Thioredoxin from Bacillales poses a problem of fit and solvation. The surface around its redox-active cysteines mixes nonpolar side chains with polar groups, many of them on loops. A binder gains by shielding nonpolar surface from water, but pays for any polar group that it buries without a partner.

The target sequence is: MTIYHATDATFHKELQGEGLTVVNFWAPWCGPCRMFAPILEAYDATGSHDVKLIKVNVDENADTASQFGIMGIPATILFKNGEAVDKKVGVMSLEGLKQFVSQHQ

The starting minibinder, 79 residues long, is: QNPGPYGLAFLFRLPDPRSREVVDFAVYSDSERDIDRVTEEVARLMRRARTAEEFAREALAIARRYGLPTNVRVRIEPR

This is the structural model for those sequences.
């Protein structure tokens, strides 16, 4: 599995499709985001074949961040078939992230 | 400081669209509940604060009341 890095230009395209997509909004200066990055990597390594993972750097992609009203990071939005179905702001544990996604599977 | 397993950073932008100031406010905790409570208070502050100094001062006061490690900085967002 691969974590995709979307931009303002590619986000809509990367989000299209059926199934679950986890989108993580982050920034390089964000300490909590650096704490969450390895958790997101660990989640990806568990091998959920049906969940696409996308990261969006809010410093470089302000239009996408604004579109979703991102006021705090890390922010994680779960999309199902291209539509947002849940959101969590702040660091989650690996188990918390698994539960966040599984509640909508 | 030893950040806990929970945390987040807020990005406060001034209502004036000509301002490029952004206040980054990060908090850390061993308590997810404390993070949720701080989030509610900061969301209210974001709706009322009119300057970067006001937001930074009040955000630090919120973190202090919860005894949470925090980092605040003001930066200029590039165009």
């Amino acid at each position: 599995m691969t974590i995709y890095h979307a931009t303002d230009a590619t986000f809509h395209k990367e989000l299209q499709g059926e199934g679950l997509t986890v989108v993580n909004f982050w920034a390089p200066w964000c300490g909590p985001c650096r704490m969450f990055a390895p958790i997101l990597e660990a989640y990806d390594a568990t091998g959920s074949h049906d969940v696409k993972l996308i990261k969006v750097n809010v410093d470089e992609n302000a239009d996408t961040a604004s579109q979703f009203g991102i006021m705090g990071i890390p922010a994680t939005i779960l999309f199902k078939n291209g539509e947002a179905v849940d959101k969590k702001v702040g660091v989650m544990s690996l188990e918390g992230l698994k539960q966040f996604v599984s509640q909508h599977q | 400081q030893n950040p806990g397993p929970y945390g987040l950073a807020f990005l406060f932008r001034l209502p004036d669209p000509r301002s490029r100031e952004v206040v980054d406010f990060a908090v850390y905790s061993d308590s997810e509940r404390d993070i949720d409570r701080v989030t509610e208070e900061v969301a209210r502050l974001m709706r009322r604060a009119r300057t970067a100094e006001e937001f930074a001062r009040e955000a630090l006061a919120i973190a202090r009341r919860y005894g949470l490690p925090t980092n605040v900085r003001v930066r200029i967002e590039p165009r």

All structures and effects described here come from computational prediction, not from measurement. Each candidate carries one edit and is compared with the reference, the best design so far. At first this is the starting design, which cannot be placed on the target with confidence.

R73I replaces an arginine in the binder's third strand, whose contacts are therefore unknown. The mutant should, by prediction, bind the target about as the reference does. The new isoleucine makes no consistent contact with the target, which may be why trading a charge for a hydrocarbon matters so little. A tie leaves the reference in place.

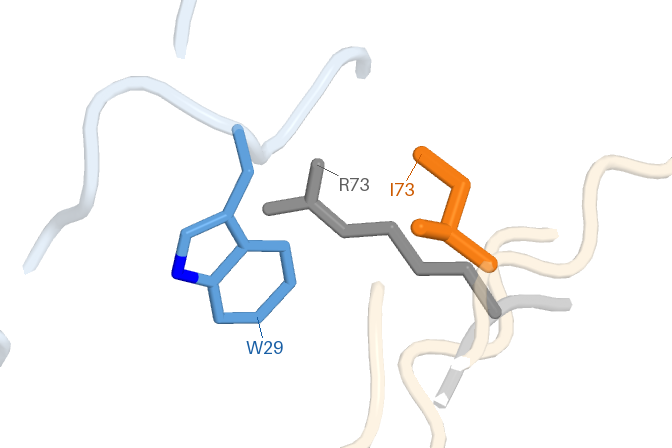
The binder edit R73I is shown with target Trp29, with the old side chain gray, the new one orange and target residues blue, as in all close-ups. Only one of the repeated predictions is pictured each time, with dashes for its possible hydrogen bonds; only those that persist from model to model count as bonds in the text.

A26G removes the methyl group of Ala26, a second-strand binder residue with no established partner. The affinity forecast is a decline from the reference. The candidate has no reliable pose to explain this, although glycine generally makes a strand more flexible and offers less surface for packing.

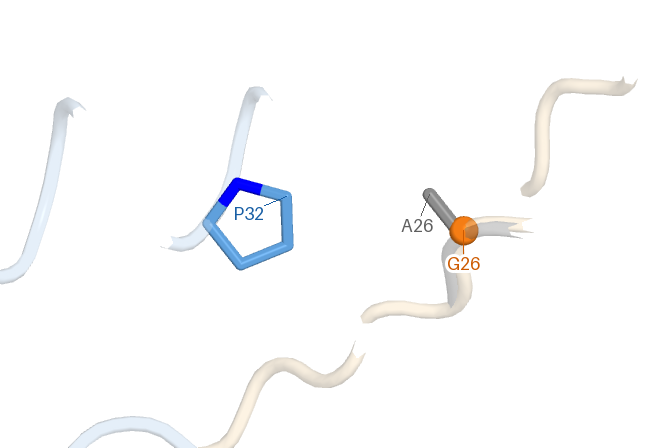
A26G is shown with target Pro32.

A26K gives the same alanine's place to a long, positively charged side chain. Predicted affinity for this variant goes down. The binding geometry remains uncertain, but one possibility is that the position faces nonpolar surroundings, where a lysine would shed water without compensation.

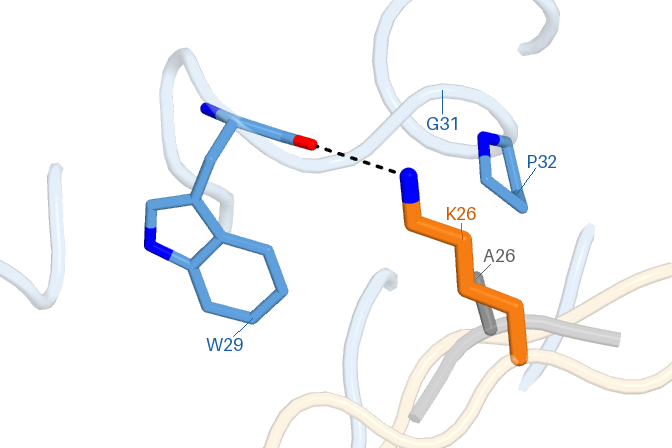
A26K is shown with target Trp29, Gly31 and Pro32.

G7Y adds an aromatic ring at Gly7 in the binder's first strand, where contacts are undefined. The mutant is expected to bind about as avidly as the reference. Tyr7 rests against target Met35 and Val91, so a plausible nonpolar contact need not bring a net gain.

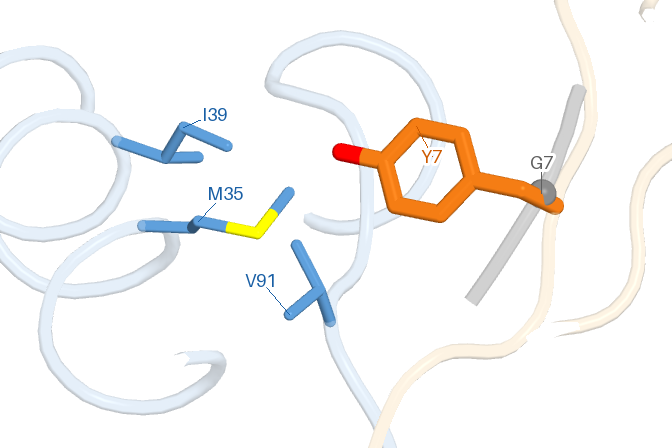
G7Y is shown with target Met35, Ile39 and Val91, with the old binder laid onto the new pose.

L8P puts proline in place of the binder's Leu8, another first-strand residue without assigned contacts. The computed affinity falls below that of the reference. No dependable pose emerges. Proline lacks a backbone NH and restricts the chain's geometry, so a disturbed strand is a reasonable guess.

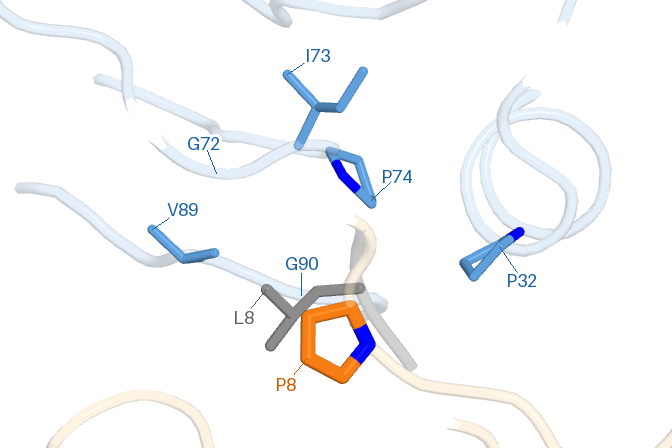
L8P is shown with target Pro32, Gly72, Ile73, Pro74, Val89 and Gly90.

F10W enlarges the binder's Phe10, on the same strand and likewise without known partners. Predicted affinity stays about the same. The complex is still poorly defined, so no contact explains why the two aromatic rings fare alike.

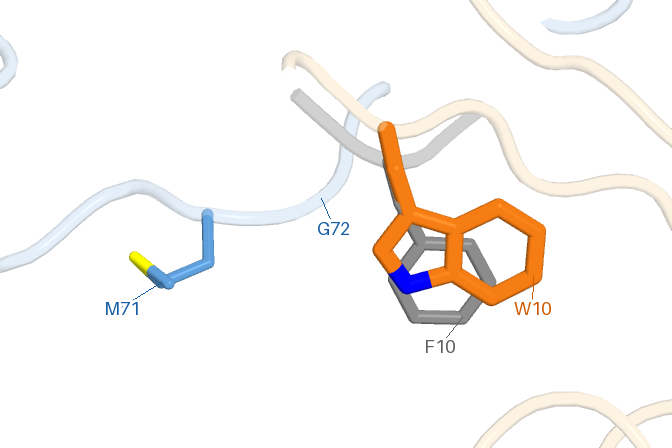
F10W is shown with target Met71 and Gly72.

A9W exchanges the methyl of the binder's first-strand Ala9, whose surroundings are unresolved, for an indole. The mutant is expected to bind less avidly than the reference. Its placement is uncertain too, and a shortage of room for the ring is only a hypothesis.

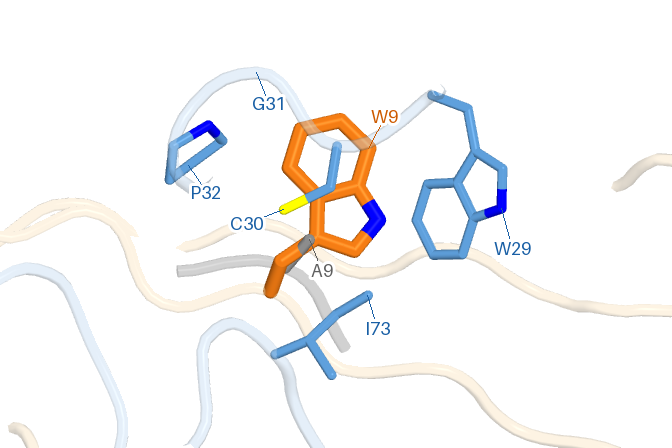
A9W is shown with target Trp29, Cys30, Gly31, Pro32 and Ile73.

L8W returns to the binder's Leu8, still without assigned contacts, and installs tryptophan. The forecast is a decline in affinity. There is no trustworthy pose to inspect, but tryptophan is generally comfortable in strands, so its bulk is a likelier cause than its backbone preference.

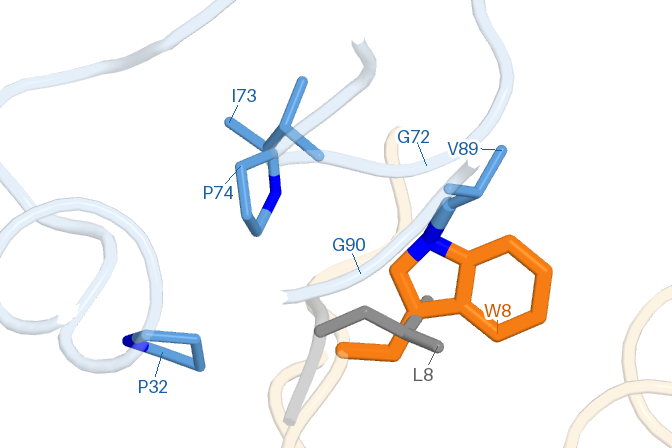
L8W is shown with target Pro32, Gly72, Ile73, Pro74, Val89 and Gly90.

G7M adds a flexible, nonpolar side chain at the binder's Gly7, whose partners in the reference remain unknown. Predicted affinity goes down, and the candidate has no secure placement. Size alone is an unlikely reason, since the larger tyrosine is tolerated here, and the result goes unexplained.

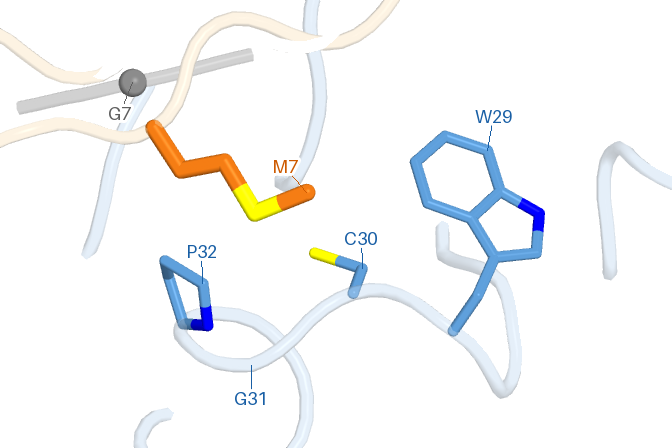
G7M is shown with target Trp29, Cys30, Gly31 and Pro32, with the old binder laid onto the new pose.

A9F attaches a phenyl ring to the binder's Ala9, again with no contacts to go by. By prediction, the mutant should bind less avidly than the reference. Although its pose is unresolved, phenylalanine and tryptophan now agree, which suggests that this position has little space.

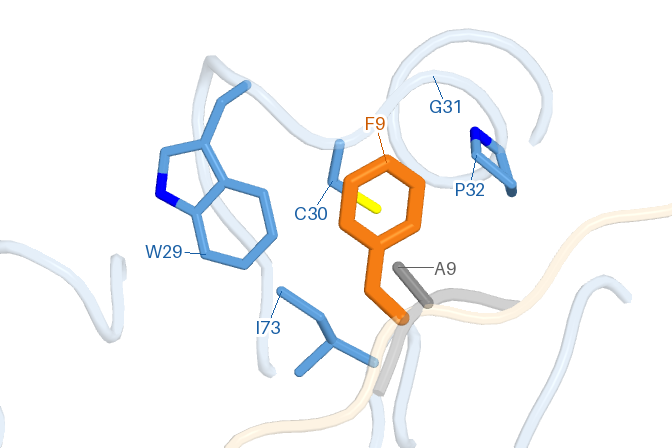
A9F is shown with target Trp29, Cys30, Gly31, Pro32 and Ile73.

G7S introduces a small hydroxyl-bearing side chain at the binder's Gly7, whose setting is still undefined. The computed affinity shows no real departure from the reference, and the pose stays in doubt. With serine and tyrosine neutral and methionine unfavorable, this position follows no simple trend in size.

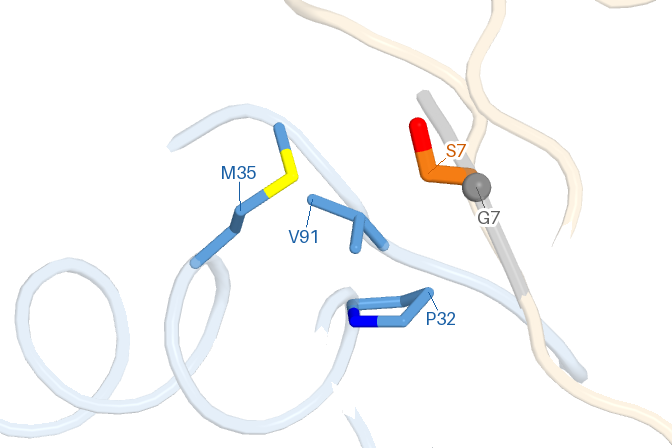
G7S is shown with target Pro32, Met35 and Val91.

L11R places a positive charge at the binder's Leu11, a first-strand residue with no established contacts. Predicted affinity goes up sharply, and this candidate becomes the reference. Arg11 lies against target Trp29 and forms a salt bridge with target Asp59. Arginine probably suits this spot because its long chain and flat guanidinium group can cover an aromatic ring while reaching a carboxylate. Leucine could supply packing but no charge pairing, and such pairing may help to fix the binder in one orientation.

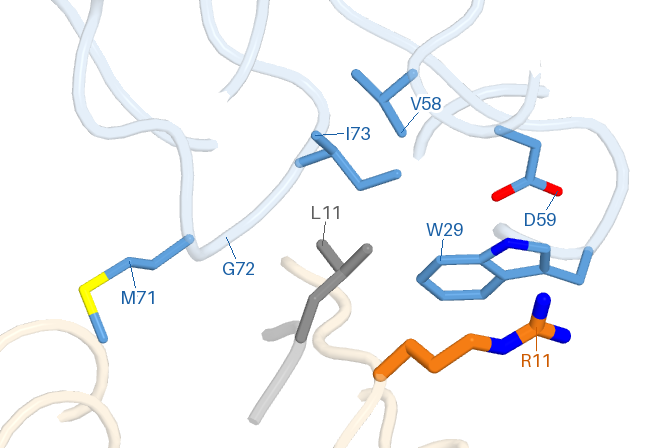
L11R is shown with target Trp29, Val58, Asp59, Met71, Gly72 and Ile73.

A43E, made with Arg11 in place, puts a negative charge in the binder's first helix, where Ala43 only grazes target Met71. The mutant is expected to bind more avidly than the reference, and the edit is carried forward. Glu43 packs against Met71, with no salt bridge to the target evident. The likely benefit is reach: the methylene groups of glutamate can meet the methionine while the carboxylate stays in water.

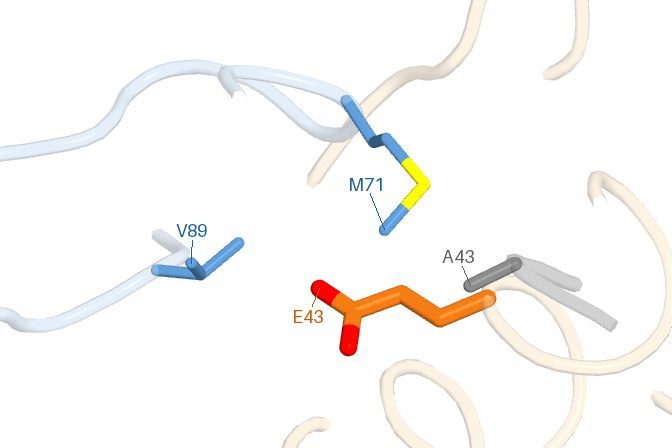
A43E is shown with target Met71 and Val89.

Y6K substitutes lysine for the binder's first-strand Tyr6, which lightly touches target Met35, Val91 and Ser93. The affinity forecast is a steep decline from the reference. Lys6 packs against target Val91 and binder Leu8 gains packing with target Val89, but the salt bridge from binder Arg11 to target Asp59 disappears. The edit may shift how the whole strand sits, sacrificing an interaction worth more than those gained. A residue with faint contacts of its own can thus matter to the interface several positions away.

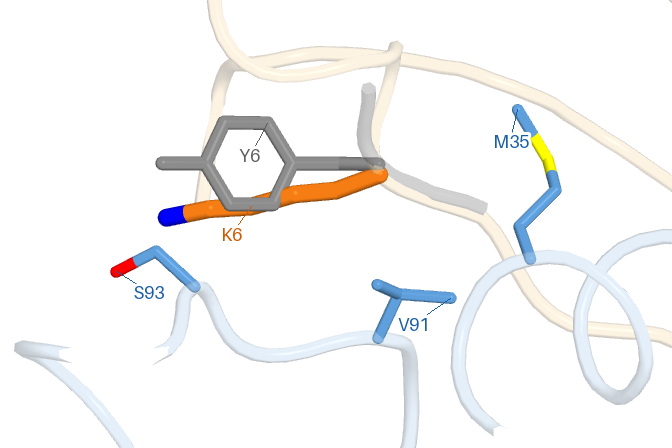
Y6K is shown with target Met35, Val91 and Ser93.

P5I alters the loop before the binder's first strand, where Pro5 brushes target Met35 and Val91. Predicted affinity stays about the same, and the reference stands. Ile5 makes the same glancing contacts, which suggests that this position is too peripheral for a larger hydrocarbon to bury much more surface.

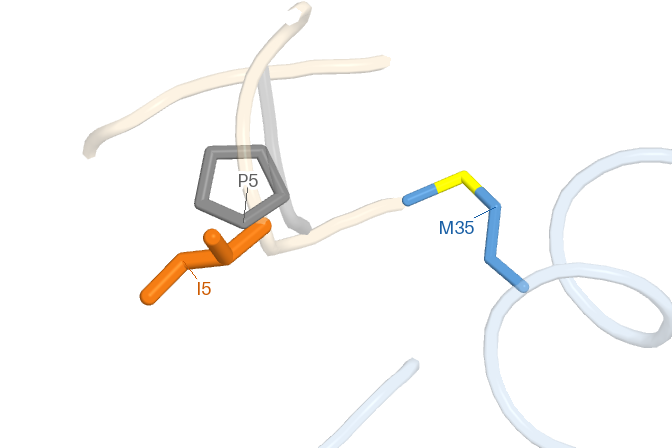
P5I is shown with target Met35.

L8V shortens the binder's Leu8, which in the current reference skims target Pro32, Ile73, Pro74, Val89 and Gly90. The computed affinity improves, and the edit joins L11R and A43E in the reference. Val8 settles against target Gly72 and Gly90. Glycines leave their backbone exposed, and a compact, beta-branched residue that favors strands may fit against it more closely. This reading also accommodates the earlier losses with bulky tryptophan and strand-disrupting proline, though those arise in the starting design.

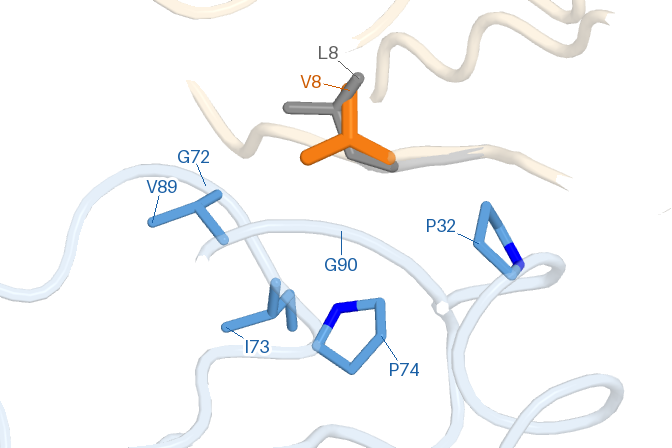
L8V is shown with target Pro32, Gly72, Ile73, Pro74, Val89 and Gly90.

A26L enlarges the binder's Ala26, which now rests on target Pro32. The mutant is expected to bind much as the reference does, so alanine stays. Leu26 contacts target Trp29 as well as Pro32, and binder Ala9 also gains packing against Trp29. These additions bring no evident advantage. Taken with the earlier glycine and lysine results, this suggests that the position prefers a nonpolar side chain and that a methyl is enough.

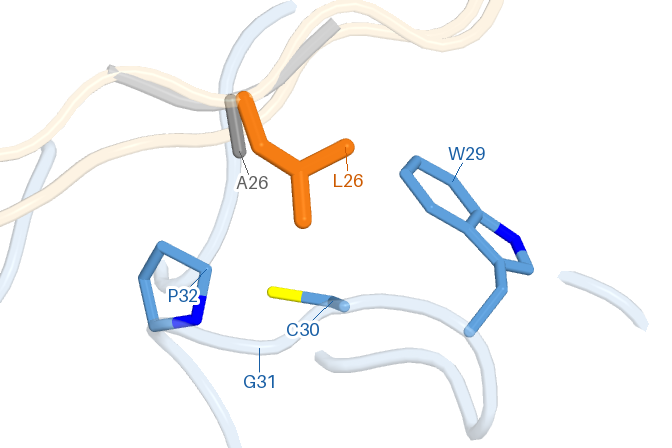
A26L is shown with target Trp29, Cys30, Gly31 and Pro32.

D24I removes a negative charge from the binder's second strand, where Asp24 lies against target Trp29. The forecast shows no appreciable change in affinity, and the edit is not kept. Ile24 lies against the same tryptophan. A hydrocarbon might seem the better partner for an indole, but the contacts do not distinguish the two, perhaps because the position remains partly exposed to water.

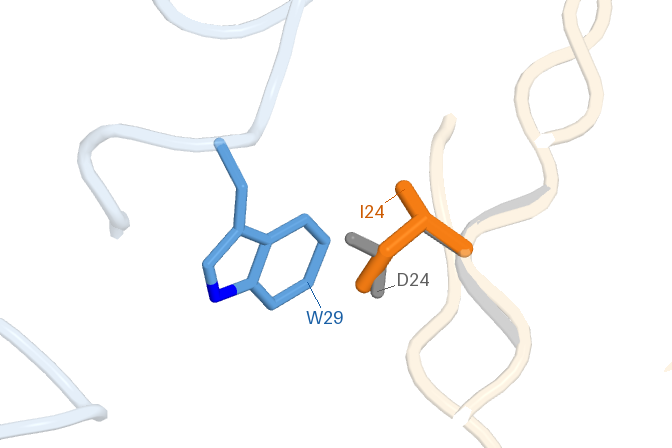
D24I is shown with target Trp29.

The best design overall combines L8V, L11R and A43E. It is predicted to bind far better than the start, and its interface is modelled with confidence.

Its sequence is: QNPGPYGVAFRFRLPDPRSREVVDFAVYSDSERDIDRVTEEVERLMRRARTAEEFAREALAIARRYGLPTNVRVRIEPR

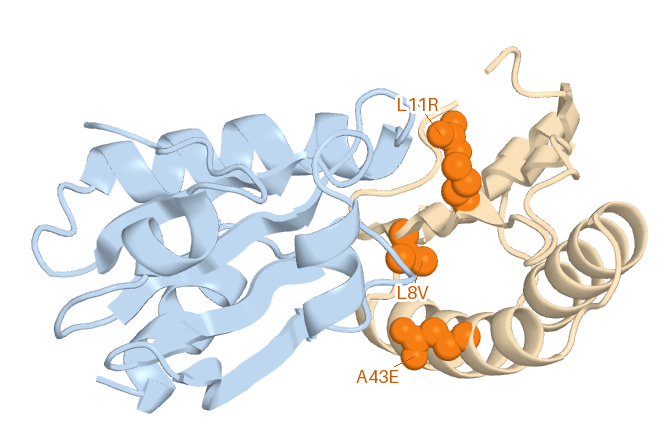
The whole final complex is shown with the target pale blue, the binder pale orange and the side chains changed by L8V, L11R and A43E as orange spheres.

For this target, the predictions favor a binder that lays a strand close against the target's backbone. Binder Gly7 and Ala9 form backbone hydrogen bonds with target Val91 and Ile73, respectively, and Ala9 also packs against target Cys30 and Pro32. The middle of this strand does best with compact side chains: alanine at position 9, and valine at position 8 against target Gly72 and Gly90. Binder Phe10 covers target Met71 and Gly72, at a position where tryptophan is tolerated in the starting design. The largest predicted gain comes from arginine at position 11, which engages both the ring of target Trp29 and the charge of target Asp59.

Around that strand, the predictions favor a nonpolar residue at binder position 26, facing target Pro32, and the longer glutamate over alanine at position 43, beside target Met71. Binder position 24 accepts either aspartate or isoleucine against target Trp29. Other modelled contacts are untested by any edit. Binder Tyr28 meets target Pro32 and Met35, binder Thr39 meets target Val89, binder Met46 meets target Met71, and binder Glu32 and Asp36 form salt bridges with target Lys88.

Within the binder, the predictions disfavor aromatic bulk at positions 8 and 9, proline at 8, methionine at 7, glycine or lysine at 26, and especially lysine in place of Tyr6. They favor a close strand fit with the Arg11 salt bridge intact over simply adding nonpolar contact.